Target, a GFA family protein from Noviherbaspirillum: MSLFTYRGGCGCGAISVEAALCNDASRYRPRACDCSFCTRHGAAYLSDAEGRLVIRAEGHDSLRRYRQGSGNAECLFCGRCGVLASMVCRIDGRLRGTLNSRTLDEMAAFGDPARVSPKMLSVEEKMERWRQMWFGNVIIDAD

Starting binder: SSNYDLNTLEGAQEYFKDYLKNFRRRLRRIGARDPEARRRLPQNLFDFYDFFRDQFGDEFDAFAREYMSQ

Computed backbone of the complex, before any changes:
């Protein structure tokens, strides 16, 4: 099955991202989490369980990680310019992730972000949603 | 790493081979200064293997097994 590939990165170029989706951009509405951390970053997350996500970091210490809340998910930032690129979590031995759509060059081709409130869910409920919704094929090339 | 077309079998094979070729150097560069990053390198390798095998099937799998034995 052919995938629709979209590219982007942080503000300074040290982090690049590539998302391969089962549908074109117009079929997706990024999810704007209303928790204080995500609103401070202006983040709106994009994923496709059958798609693929590649995150690359160029240079020494250009990828920074922050483990928030219960420590189940890791936020991935550019260590130079501070842009939030992604959140990832290992579920049943498999790396899963969601992309901050604000990093995409063609962000305007996507639907308008829709507000979501994951904070109302238990850890187990969040992980089940991530298993179902987040990218199921993720690699991070960042030493 | 930015030169590989990961949507092709050939690009995936070259990317995976290049990552393996440099695996020991990457591990040595991290050293003891970042134990979490050091633990993540083997996990990344499995993630790359799964990523490409899921996309390209047995042809990638056979390639990867051969090169991992070197």

The site is mostly strand, mixing hydrophobic target residues such as Val54, Leu95 and Ile139 with arginines such as Arg90 and Arg94, and extending to the acidic tail, Asp141 to Asp143. All structures and outcomes here are computed, not measured, and real binding may differ. Each mutant makes one change to the parent, the best binder so far.

## Mutant 1

Problem: What follows from changing loop arginine 33 to tyrosine?

Solution: The modelled interface deteriorates, and the mutant cannot be placed reliably. Arg33 only grazes target His60 in the parent, which hardly explains the loss.

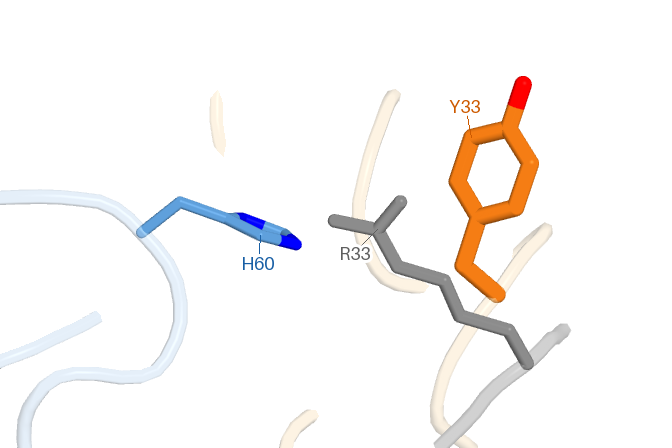
Arginine 33 (old, gray) to tyrosine (new, orange), overlaid on the parent's pose, with target His60 (blue). Each close-up shows one of several predicted models, with close polar atoms joined by dashes; the discussion ignores those that don't recur across predictions.

## Mutant 2

Problem: How does loop asparagine 7 to arginine fare?

Solution: The modelled interaction gets weaker. Asn7 brushes target Thr5 and Glu18, and although arginine could in principle pair with glutamate, no dependable pose emerges.

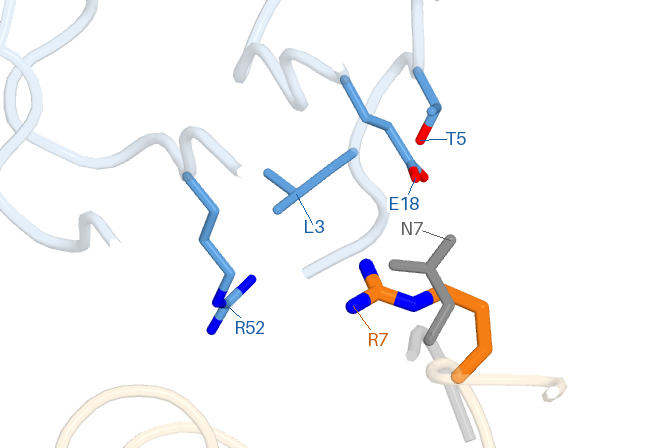
Asparagine 7 to arginine, overlaid on the parent's pose, with target Thr5, Glu18 and Arg52.

## Mutant 3

Problem: What does glutamine 43 to alanine do in helix 2?

Solution: The modelled interface deteriorates, leaving the pose uncertain. Gln43 rests against target Arg90, and a methyl group is probably too short to replace it.

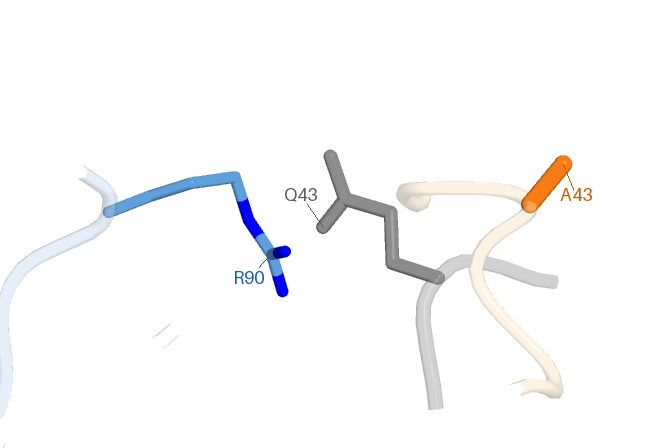
Glutamine 43 to alanine, overlaid on the parent's pose, with target Arg90.

## Mutant 4

Problem: What about loop alanine 32 to asparagine?

Solution: The modelled interface improves greatly, and this becomes the parent. Neither residue holds steady contact with the target, so the effect seems indirect, perhaps through loop shape. Binder Arg29 now meets target His60, Arg40 pairs with target Asp143, and Asn7 hydrogen-bonds to target Glu18. Binder Arg26 loses its salt bridge to target Asp141, and Gln55 its hydrogen bond to target Arg52.

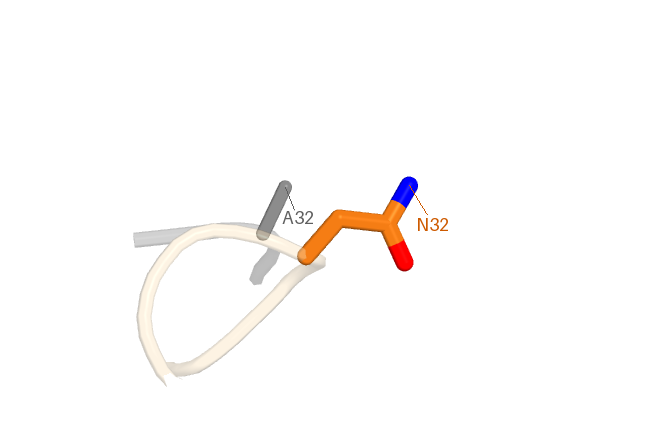
Alanine 32 to asparagine, with no target residue near enough to draw.

## Mutant 5

Problem: What happens when aspartate 50 becomes leucine in helix 2?

Solution: The modelled interaction gets stronger, and the change is kept. Asp50 has no lasting contact, whereas leucine lightly touches target Arg94, possibly favoring its hydrocarbon stem. Binder Tyr19 and Arg26 also engage target Asp141, while Glu36 leaves target Arg67 and Glu74, so the gain may not be purely local.

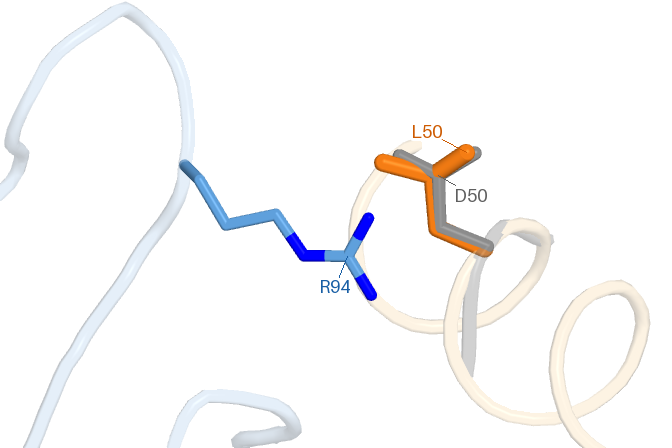
Aspartate 50 to leucine, with target Arg94.

## Mutant 6

Problem: How does aspartate 47 to alanine compare, also in helix 2?

Solution: The modelled interface holds about level, and the parent stays. Asp47 forms a salt bridge with target Arg90 and lies against Leu95; alanine merely skims target Val138. New contacts, including binder Asp18 with target Arg56, may compensate.

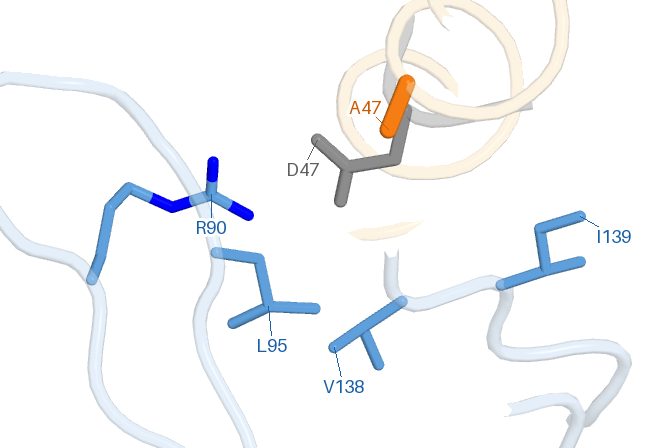
Aspartate 47 to alanine, with target Arg90, Leu95 and Val138.

## Mutant 7

Problem: Where does phenylalanine 48 to histidine in helix 2 lead?

Solution: The modelled interface improves, giving a new parent. Both rings lie against target Ile139 and Asp141. A smaller, polar ring may better suit a carboxylate neighbor, though the contacts show no new bond to confirm this.

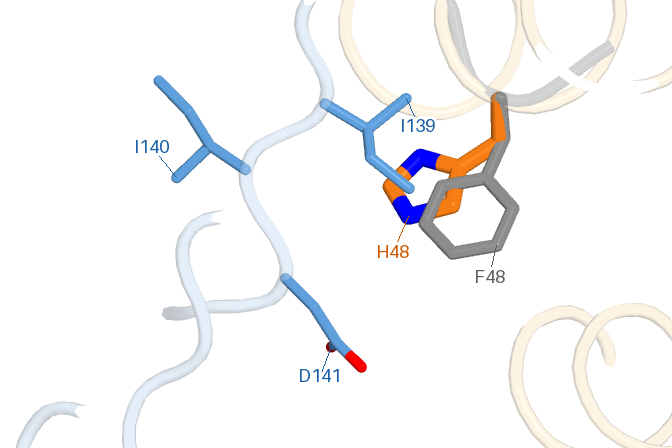
Phenylalanine 48 to histidine, with target Ile139, Ile140 and Asp141.

## Mutant 8

Problem: What comes of loop leucine 6 to isoleucine?

Solution: The modelled interaction weakens. Leucine sits against target Val54, while isoleucine only grazes Val54 and Arg56, suggesting that branching near the backbone fits less well. Binder Arg26 and Arg29 also lose contacts with the target's tail.

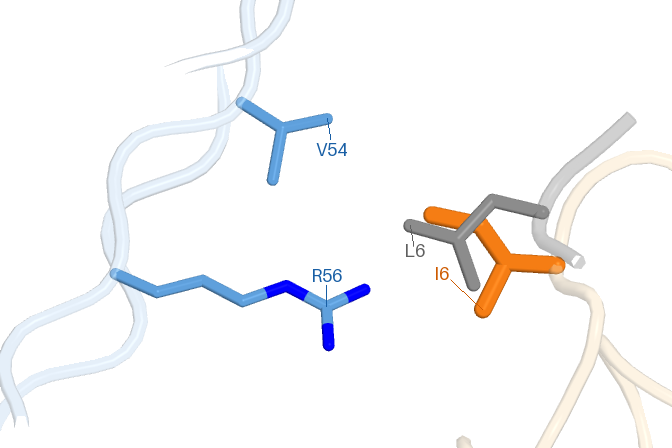
Leucine 6 to isoleucine, with target Val54 and Arg56.

## Mutant 9

Problem: What is the effect of tyrosine 15 to arginine in helix 1?

Solution: The modelled interface deteriorates. A salt bridge replaces tyrosine's hydrogen bond to target Asp141, but the binder shifts, and its Tyr19 and Arg26 let go of that aspartate. The new pairing apparently costs more than it supplies.

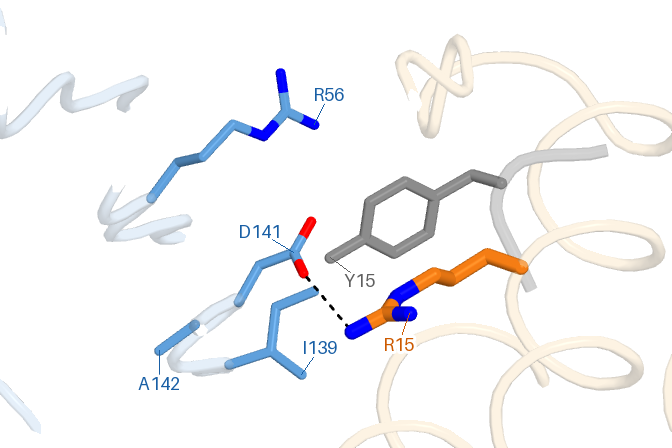
Tyrosine 15 to arginine, with target Arg56, Ile139 and Asp141.

## Mutant 10

Problem: And asparagine 22 to arginine, in the same helix?

Solution: The modelled interaction is essentially unchanged, so Asn22 stays. It has no steady contact, while arginine forms a salt bridge with target Asp141. However, binder Tyr19 leaves Asp141 and Arg29 leaves target His60, so gains and losses seem to cancel.

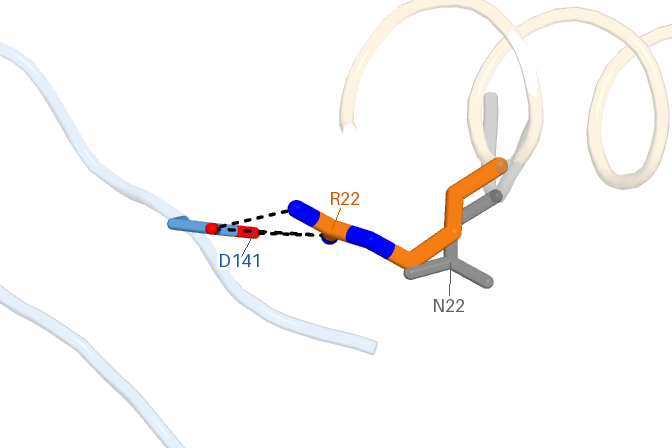
Asparagine 22 to arginine, with target Asp141.

## Mutant 11

Problem: How does helix 1 respond to changing tyrosine 19 to histidine?

Solution: The modelled interface deteriorates sharply, with no trustworthy pose. Tyr19 leans on target Asp141, and the smaller ring may fail to fill that space or to support the binder's fold.

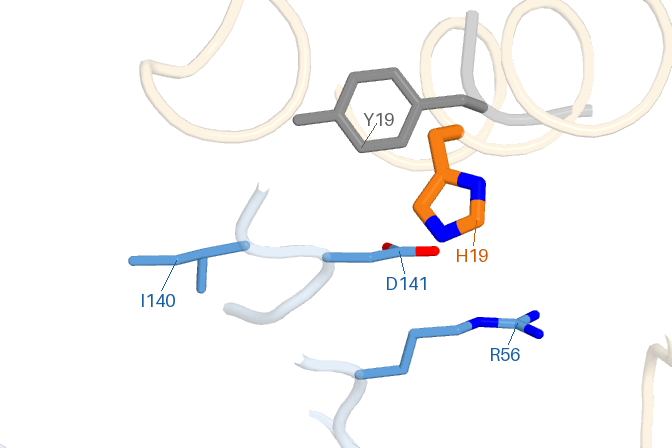
Tyrosine 19 to histidine, overlaid on the parent's pose, with target Arg56, Ile140 and Asp141.

## Mutant 12

Problem: What does lysine 21 to arginine bring to helix 1?

Solution: The modelled interface stays much the same, and the parent stands. The charge is preserved, and neither side chain steadily touches the target.

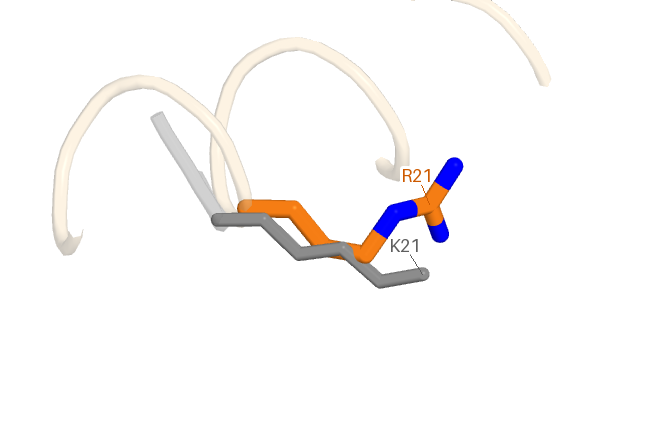
Lysine 21 to arginine, with no target residue in range.

## Mutant 13

Problem: What follows from glutamate 66 to alanine in helix 3?

Solution: The modelled interaction holds steady, and the change is not kept. Neither residue engages the target, so this charge appears dispensable.

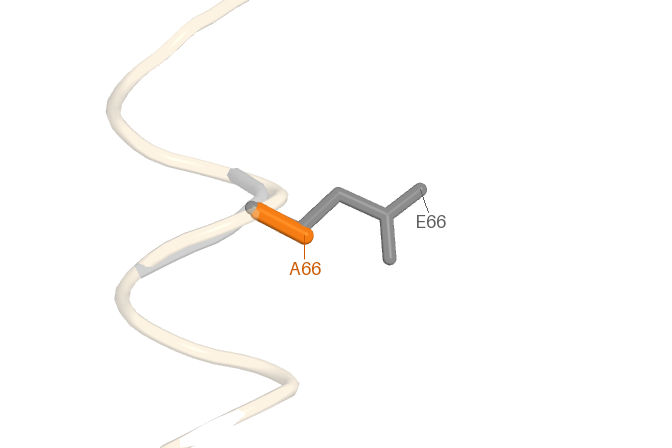
Glutamate 66 to alanine, with no target residue nearby.

## Mutant 14

Problem: How does arginine 26 to asparagine fare in helix 1?

Solution: The modelled interaction gets weaker. Arg26 pairs with target Asp141 and lies along Ala142 and Asp143; the short, neutral asparagine just brushes Asp143. Binder Tyr19, Arg29 and Arg40 lose tail contacts too, suggesting that Arg26 helps organize this patch.

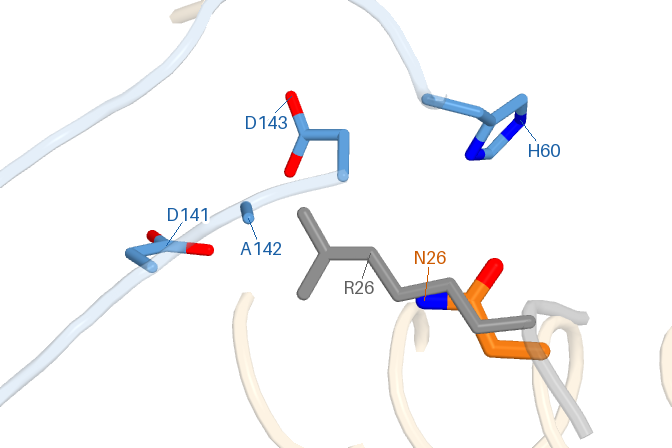
Arginine 26 to asparagine, with target Asp141, Ala142 and Asp143.

## Mutant 15

Problem: What about aspartate 58 to glutamate in helix 3?

Solution: The modelled interface is about as before, so Asp58 remains. Neither acid makes lasting contact with the target.

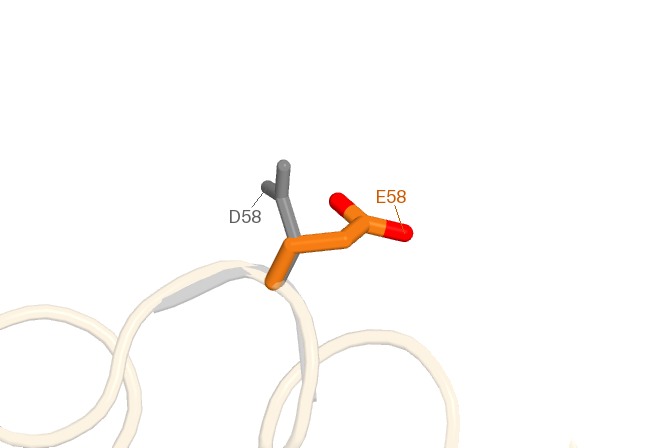
Aspartate 58 to glutamate, with no target residue close enough to show.

## Mutant 16

Problem: What happens with aspartate 47 to glutamate in helix 2?

Solution: The modelled interaction is roughly unchanged, and the parent stays. Glutamate keeps aspartate's contacts with target Arg90 and Leu95, adding a salt bridge to Arg94 and a hydrogen bond to Leu95's backbone, while binder His48 leaves target Asp141. Since alanine also ties, this position seems tolerant.

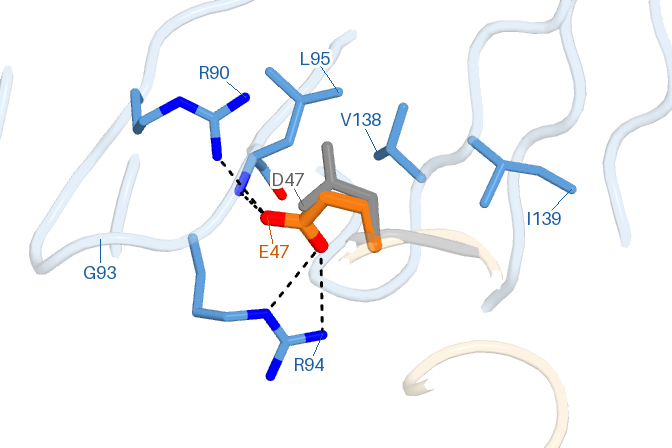
Aspartate 47 to glutamate, with target Arg90, Arg94 and Leu95.

## The resulting binder

The best design combines alanine 32 to asparagine, aspartate 50 to leucine and phenylalanine 48 to histidine. Its modelled interface is confidently placed and greatly improved over the start.

Final sequence: SSNYDLNTLEGAQEYFKDYLKNFRRRLRRIGNRDPEARRRLPQNLFDHYLFFRDQFGDEFDAFAREYMSQ

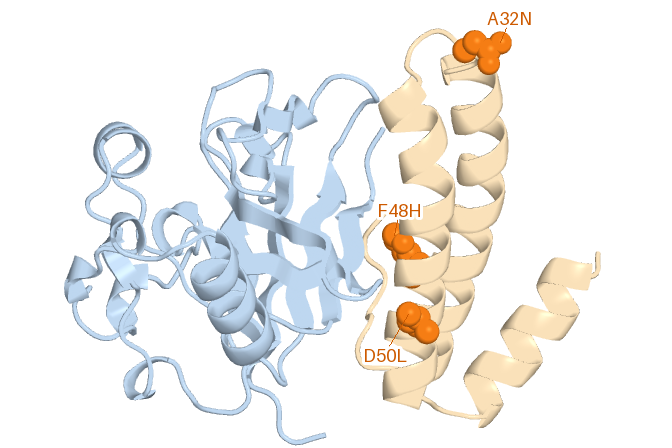
The final complex, with the target pale blue, the binder pale orange and the changed side chains as orange spheres.

At the target's acidic tail, the predictions favor binder tyrosines at 15 and 19, a long, positive arginine at 26, and histidine over phenylalanine at 48. Binder Arg29 and Arg40 also hold target Asp143. Along the strands, they favor leucine at 6 against target Val54, glutamine over alanine at 43 against Arg90, and leucine at 50 against Arg94. Binder Phe51 covers target Val54 and Ile139, and Asp54 pairs with target Arg94, though neither is tested. Asparagine is preferred to alanine at 32, despite lacking steady contact.

The predictions argue against shortening binder residues 19, 26 or 43, and against isoleucine at 6, arginine at 7 or 15, and tyrosine at 33. Extra salt bridges, as at 22 and 47, bring no modelled gain here, so a new contact is best judged alongside those it displaces.